Substitutions in a minibinder against RNA 2',3'-cyclic phosphodiesterase

The target is RNA 2',3'-cyclic phosphodiesterase from Gammaproteobacteria: MDAQGPVARRFRVFFALMPPEPVARQIVDRARALDVGGRAVSRERLHLTLAFMGNVDRAALDALIARADSVQLSCFDLVLDQAGAFRRAGINWLAPGAPPAELLDLSAKLYKNTRADVDNTVFRPHVTISRRSPALKARPISPIQWSVRAFSLVASGGNGAPGAYVQLRQWPLSTPSVGLRGL

The starting binder is: MSESDTSKPRYIQIDADHKAALYRENGKLIIDINPQGDDEGLTVRIDKDGNVSVERQGDADEEFEKELLKILAKALKTNPKFAKVFEEVLEEIR

The two are predicted to dock like this:
């Protein structure tokens, strides 16, 4: 058996929307006002998962990046206006009550060609705000406006370091022509 | 065949709040289970002889691991689509 070179690097990755600073601050403020309990998610770890890819090697990572390179989708607005829980999972979240079609399309595009048999028919977009928490009762919240202008590929737990996210790549979404803004 | 050979993941909803990805990697069946795409979860590896190893992901602790293993075990008994994919990937490594 020939000794191979260094073991191929494994990456635990997901595609996500990462809230910009003003949005992240509002999410933290809402979580605090809701008194969520459990383990609050720190501002730096807040995200809306678009597609969880799991553990991949370098070849699979390159294929994911190439797929994301081909995504063409316009910027869109996202409104977080609901709070709730995934009760069995022990997590509380903020979410859009009416997810924009662009968000659903983006997630679907990122999952394309990764499925063999599908029982993943429900995308429930959310931003986790606490874990190991008593379940919040579902309720509306003061809306948080989030202008979505990019999506990211994120690696978690690099070399076993819990909680550390590394943004591997970011893709801008298309913006409207500036010359049309005054019409 | 290369030990680094990895099949494309199959993504399955296993109950209302949990998703799993199942695939073959280096002659082992891999199950990545997590709450709705959250990065906190477990990676379960099963070799051709049935030996099992479990790796915690993210901030997962021992209690979370025990809960997720119970959910996985229940899904094998009660979720026919999950059980079918599990058996298909298991056959790929035997």
């Amino acid at each position: 058996m020939d000794a191979q070179g260094p073991v191929a690097r494994r990456f635990r990755v997901f595609f996500a929307l990462m809230p910009p600073e003003p949005v992240a601050r509002q999410i933290v403020d809402r979580a605090r006002a809701l008194d969520v309990g459990g383990r609050a998610v720190s501002r730096e770890r807040l995200h809306l998962t678009l597609a969880f890819m799991g553990n991949v090697d370098r070849a699979a990572l390159d294929a994911l990046i190439a797929r994301a390179d081909s995504v063409q989708l316009s910027c869109f607005d996202l409104v977080l206006d609901q709070a709730g829980a995934f009760r069995r999972a022990g997590i509380n979240w903020l979410a859009p009550g009416a997810p924009p079609a662009e968000l659903l399309d983006l997630s679907a595009k990122l999952y394309k060609n990764t499925r063999a048999d599908v029982d993943n028919t429900v995308f429930r977009p959310h931003v986790t705000i606490s874990r190991r928490s008593p379940a919040l009762k579902a309720r509306p919240i003061s809306p948080i406006q989030w202008s979505v202008r990019a999506f990211s590929l994120v690696a978690s737990g690099g070399n076993g370091a819990p909680g550390a996210y590394v943004q591997l790549r970011q893709w801008p979404l298309s913006t409207p022509s500036v010359g049309l803004r005054g019409l | 065949m290369s030990e680094s050979d990895t099949s494309k993941p199959r993504y399955i909803q296993i109950d209302a709040d949990h998703k799993a990805a199942l695939y073959r990697e280096n002659g082992k069946l891999i199950i990545d289970i997590n709450p709705q795409g959250d990065d906190e979860g477990l990676t379960v590896r099963i070799d051709k002889d049935g030996n099992v190893s479990v790796e915690r992901q993210g901030d997962a602790d021992e209690e979370f691991e025990k809960e997720l293993l119970k959910i996985l075990a229940k899904a094998l008994k009660t979720n026919p689509k999950f059980a079918k994919v599990f058996e298909e990937v298991l056959e790929e490594i035997r």

All structures and outcomes here are computed predictions, not measurements.

Does D59->E, in a binder loop, weaken predicted binding relative to the reference (the best design so far, here the starting binder)?

Result: No, it is about unchanged. D59 pairs with target R45 and hydrogen-bonds through its backbone to R132, whereas E59 pairs with R39 and touches P162. One salt bridge apparently stands in for another. The reference stays.

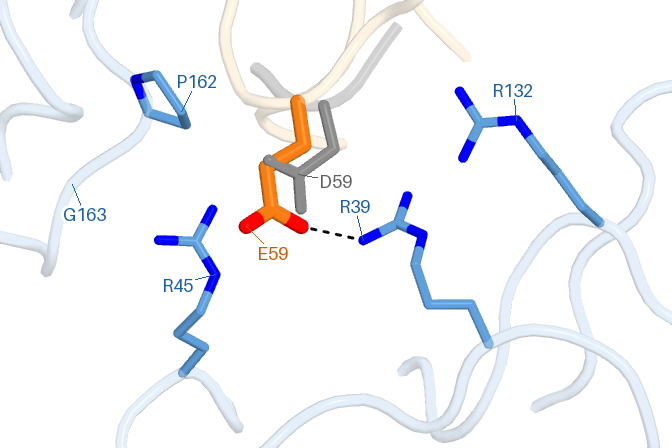
D59->E near target R39, R45 and R132, with the old side chain gray, the new one orange and target residues blue. Dashes in these pictures mark polar contacts in a single prediction; the discussion ignores those that don't recur across predictions.

Where does the loop mutant Q36->Y land relative to the reference?

Result: Below it in predicted binding. Tyrosine keeps the contact with target F86 and adds A89 and H126, but binder H18 and P35 lose A89, and D17 loses its bond to R87. The bulky ring may displace its neighbors.

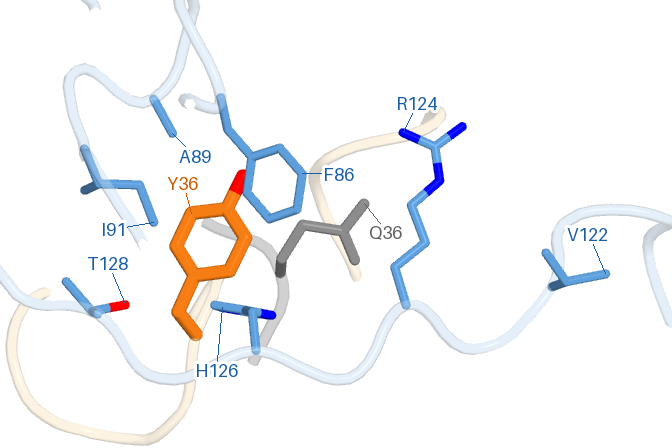
Q36->Y beside target F86, A89 and H126.

What do P9->L, K19->F, D32->H and G37->M together do to target engagement?

Result: They are predicted to strengthen it, and this mutant becomes the reference. Loop residue P9 only grazes target R115, while L9 rests against F52, M53, R115 and A116 and bonds backbone to backbone with D117. On the strands, F19 reaches F86, V122 and R124, and H32 trades a hydrogen bond to N55 for contact with F52. In a loop, M37 meets F86 and I91, which glycine did not. Added nonpolar contact probably helps, but the binder also shifts, and no substitution can be credited alone.

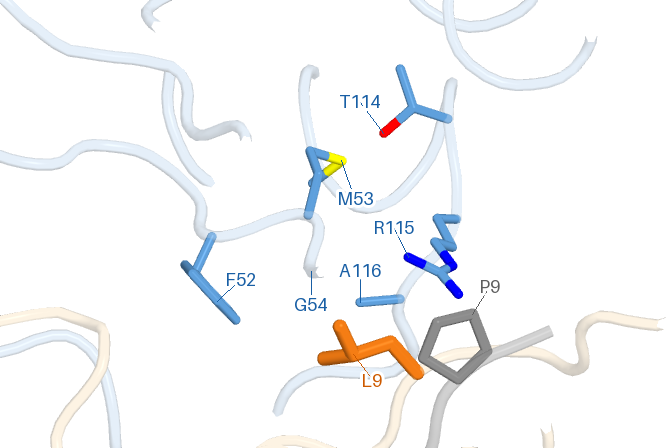
P9->L among target F52, M53, R115 and A116.

Is a colleague right to expect weaker binding from Y11->I, E25->L and D59->E together?

Result: No, predicted binding is stronger, making this the reference. The binder moves again. On its first strand, Y11 touched target V118 and V122; I11 touches Y111 and V118 and forms backbone bonds with D117 and D119. Isoleucine favors strand geometry, which may suit this pairing. L25 gives up a salt bridge to target R10, and position 59 keeps one to R39.

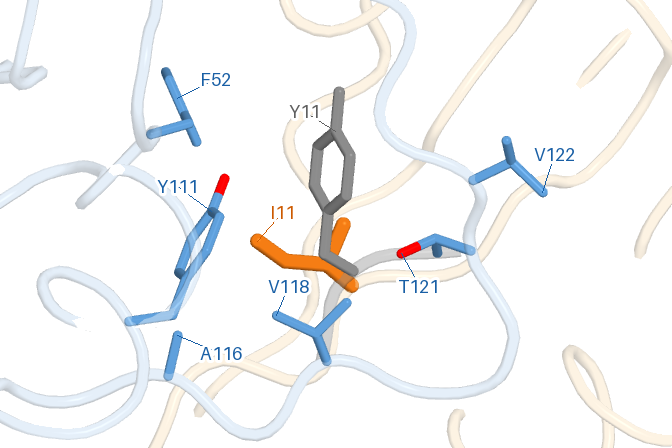
Y11->I near target Y111, V118 and V122.

Does G58->Y, in a binder loop, weaken predicted binding?

Result: No, it strengthens it, and the mutant becomes the reference. Glycine has no lasting contact, whereas tyrosine lies against target R45 and R131 and hydrogen-bonds to R45. A ring with a hydroxyl plausibly suits arginines, offering both a flat face and a polar partner.

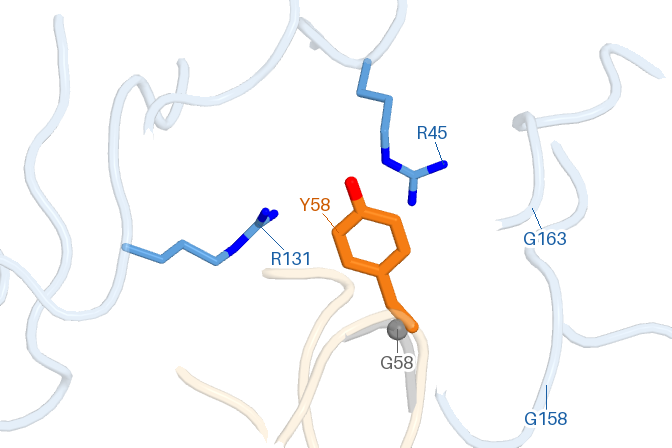
G58->Y beside target R45 and R131.

Where does the mutant with S2->D, E3->R, D39->F and E63->K land?

Result: Below the reference in predicted binding. In its loop, D39 forms salt bridges with target R12 and R45 and a hydrogen bond with S156. F39 loses these, although it touches F14, H47, F52 and Y165. The other positions hardly meet the target, so the lost charge pairing is the likeliest cause.

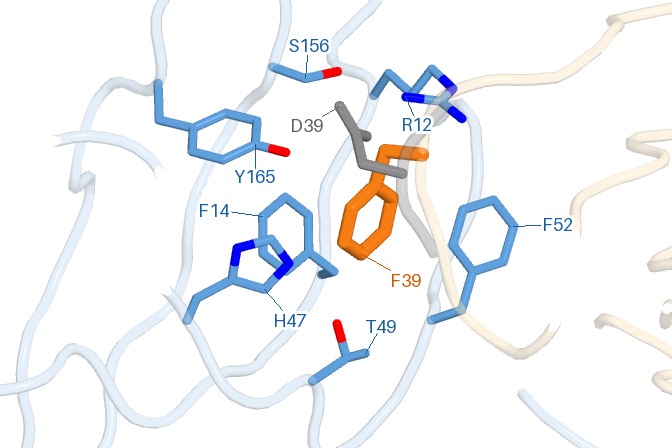
D39->F among target R12, F14, H47, F52 and Y165.

What does the loop substitution N26->E do to engagement?

Result: Probably little, and the reference stays. N26 merely brushes target R10, while E26 pairs with it and hydrogen-bonds to Q4. Small losses elsewhere, such as binder Y23 leaving target R115, may offset this.

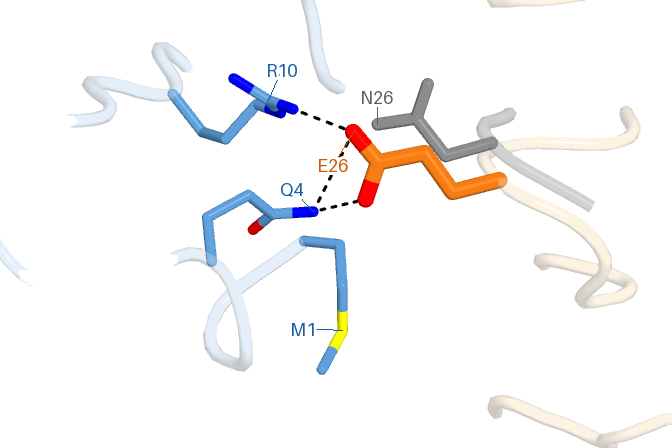
N26->E near target Q4 and R10.

Should we expect Q36->M to bind more poorly than the reference?

Result: No, predicted binding is comparable, and the reference stays. Methionine keeps target F86 and adds V122 and R124, but a backbone bond to H126 goes. This loop position may accommodate a flexible chain more easily than the tyrosine ring.

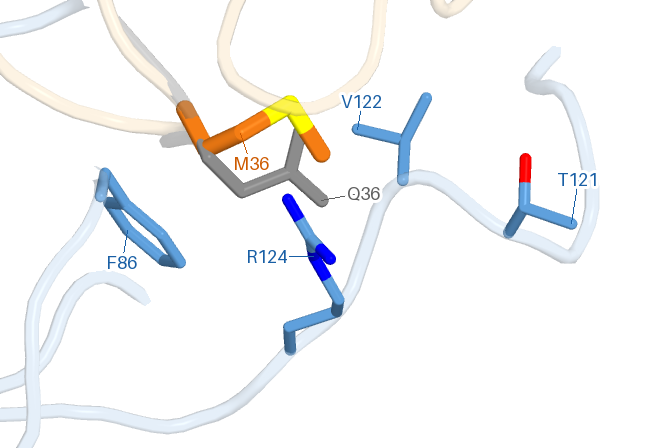
Q36->M beside target F86, V122 and R124.

Do D15->E, F19->E, H32->L and Y58->R together weaken predicted binding?

Result: Yes, greatly. R58 leaves target R45 and R131 for P162 and G163, perhaps repelled by like charge. E19 exchanges contact with F52 for a salt bridge to R124, L32 keeps F52 but loses G54, and E15 still pairs with R88. Removing the rings at 19 and 58 may be costly.

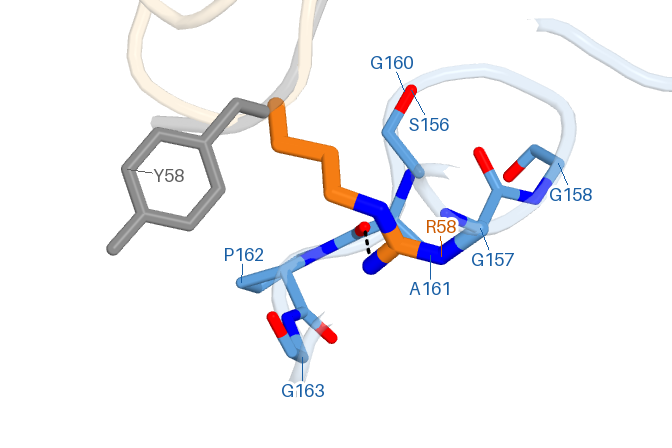
Y58->R near target P162 and G163.

Where does the mutant with K8->N, R10->H, A21->N and Q57->N land?

Result: Far below the reference in predicted binding. On the first strand, H10 touches target D117 but lacks the arginine's salt bridge to D119. The shorter N57 loses a hydrogen bond to R12. N21 bonds to the backbone of F52, though it puts a polar group beside that ring, and N8 still touches R115. The lost polar links probably contribute.

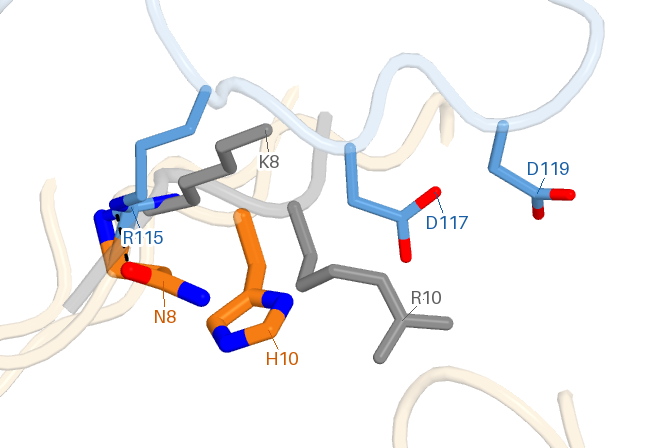
K8->N and R10->H near target R115, D117 and D119.

What do Q13->M, A21->L, E59->R and F64->M do to engagement?

Result: They are predicted to weaken it sharply. R59 replaces a salt bridge to target R39 with likely repulsion. On the strands, M13 touches T121 and V122 but loses a backbone bond, and L21 stays on F52 while binder L9 loses F52 and M53, possibly through crowding. M64, in a helix, lets go of R132.

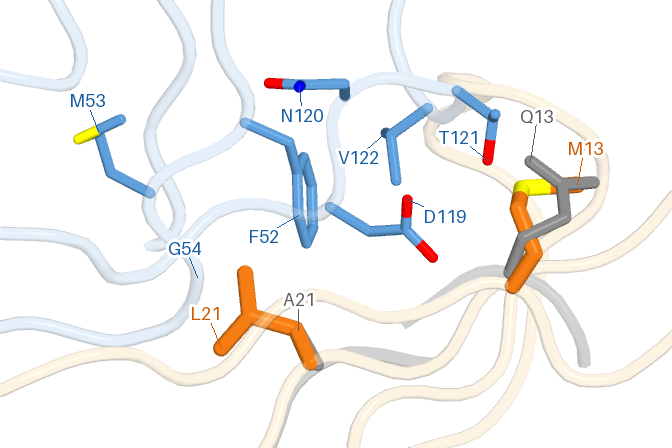
Q13->M and A21->L near target F52, M53, T121 and V122.

Is it true that D17->E, Q57->L and E67->I together lower predicted binding?

Result: Yes. Loop residue E17 keeps the aspartate's bonds to the backbone of target R87 and R88 and adds A89, while helix position 67 stays out of contact. However, L57 cannot hydrogen-bond to R12 as glutamine does, and binder D61 loses its salt bridge to R132. Either loss could matter.

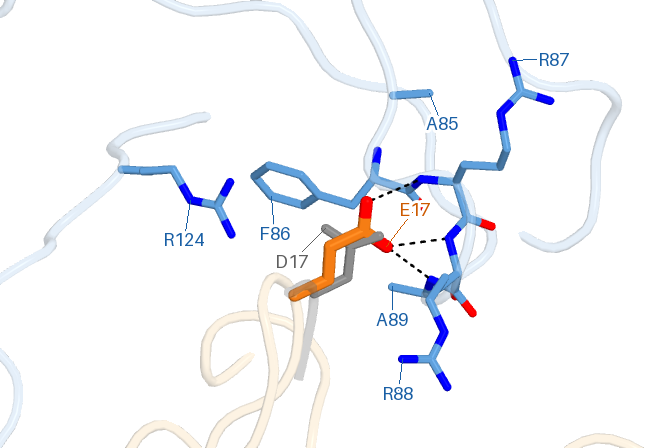
D17->E beside target F86, R87, R88 and A89.

Does the loop substitution D61->S weaken predicted binding?

Result: Yes. Aspartate forms a salt bridge with target R132, which the neutral serine scarcely reaches. As this is the only substitution, it suggests that the charge pair matters.

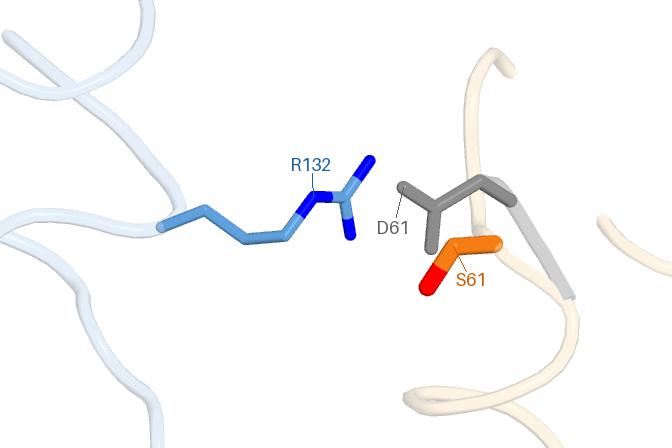
D61->S beside target R132.

Where does the mutant with K8->E, L9->F, I11->M and Y58->F land?

Result: Far below the reference in predicted binding. E8 largely withdraws from target R115, F9 loses the backbone bonds to R115 and D117, and M11 loses contact with V118. F58 still lies against R45 but has no hydroxyl to bond with it. Both the strand pairing and the hold on R45 appear to suffer.

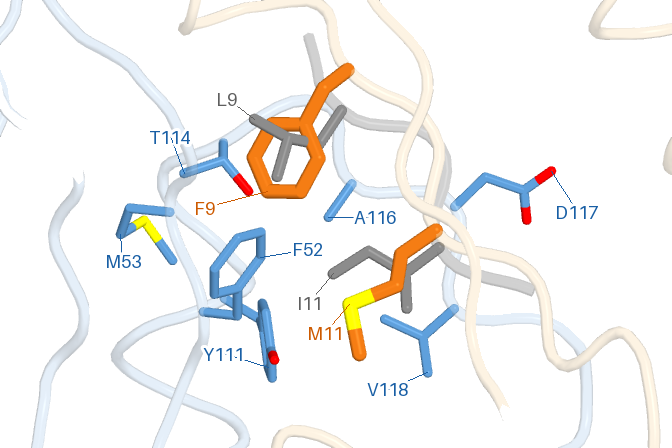
L9->F and I11->M among target F52, M53, Y111, D117 and V118.

What do E3->D, I11->A, Y23->F and H32->E do to engagement?

Result: They probably weaken it. A11 keeps its backbone bonds but no longer reaches target Y111. F23 loses the hydrogen bond to the N55 backbone, and position 3 remains out of contact. E32 gains a salt bridge to R12 and bonds to N55, but binder L9 and A21 lose F52. Reduced nonpolar contact may outweigh the polar gains.

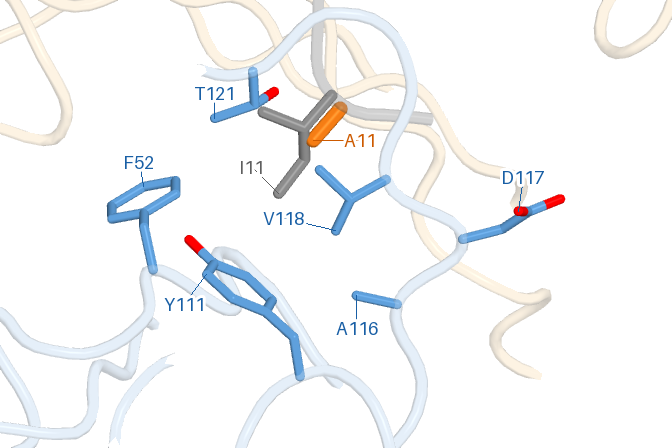
I11->A near target Y111, D117 and V118.

Is a colleague right to expect weaker binding from A16->E, Y23->R, T43->V and F64->M?

Result: No, predicted binding is stronger, and this mutant becomes the reference. On the second strand, Y23 bonded to the backbone of target N55 and touched R115; R23 bonds to the backbones of both M53 and N55, plausibly because arginine offers several donors. Loop residue E16 gains a backbone bond to R124, position 43 remains marginal, and M64 gives up R132. Their separate effects are unknown.

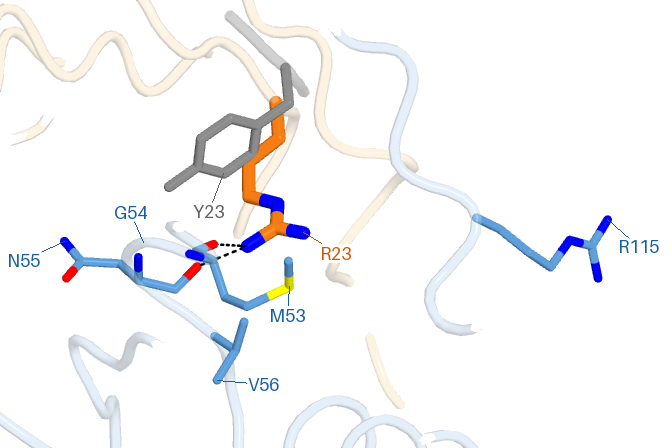
Y23->R beside target M53, N55 and R115.

Do R10->I, D38->N, Q57->W and D61->F together weaken predicted binding?

Result: Yes, greatly. I10, N38 and F61 give up salt bridges to target D117, R131 and R132 respectively, and W57 loses the hydrogen bond to R12. New contacts, N38 with H47 and W57 with S156, apparently do not compensate.

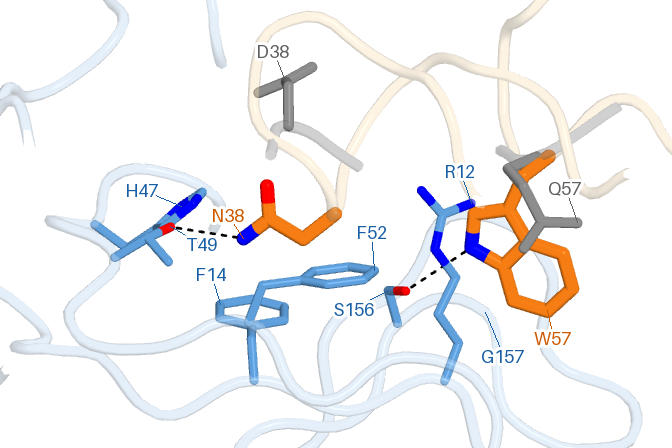
D38->N and Q57->W near target R12, H47 and S156, with the old binder laid onto the new pose.

The best design overall is the reference reached with A16->E, Y23->R, T43->V and F64->M. It also carries P9->L, Y11->I, K19->F, E25->L, D32->H, G37->M, G58->Y and D59->E, and is predicted to bind far better than the start.

Its sequence is: MSESDTSKLRIIQIDEDHFAALRRLNGKLIIHINPQMDDEGLVVRIDKDGNVSVERQYEADEEMEKELLKILAKALKTNPKFAKVFEEVLEEIR

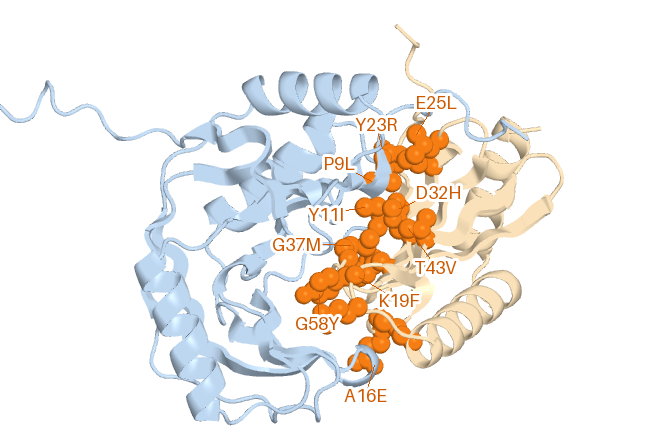
The final complex, with the target pale blue, the binder pale orange and side chains that differ from the start as orange spheres.

For this target, the predictions favor acidic binder residues at 38, 39, 40, 59 and 61, facing target R12, R39, R45, R131 and R132, with tyrosine at 58 against R45 and glutamine at 57 bonded to R12. They also favor L9 and I11, which pair with the backbone of target D117 and D119 while touching M53, Y111 and V118, and arginine at 10 beside those aspartates. Binder A21, H32 and M37 cover target F52, F19 rests on V122, and D17 and R23 bond to exposed target backbone.

The predictions disfavor removing acids or adding positive charge near the target's arginines, and placing tyrosine at 36. Replacing Q57 or enlarging A21 also accompanies weaker predicted binding. Much of this comes from combined substitutions, so the firmest single-position lessons are tyrosine at 58, aspartate at 61 and no tyrosine at 36.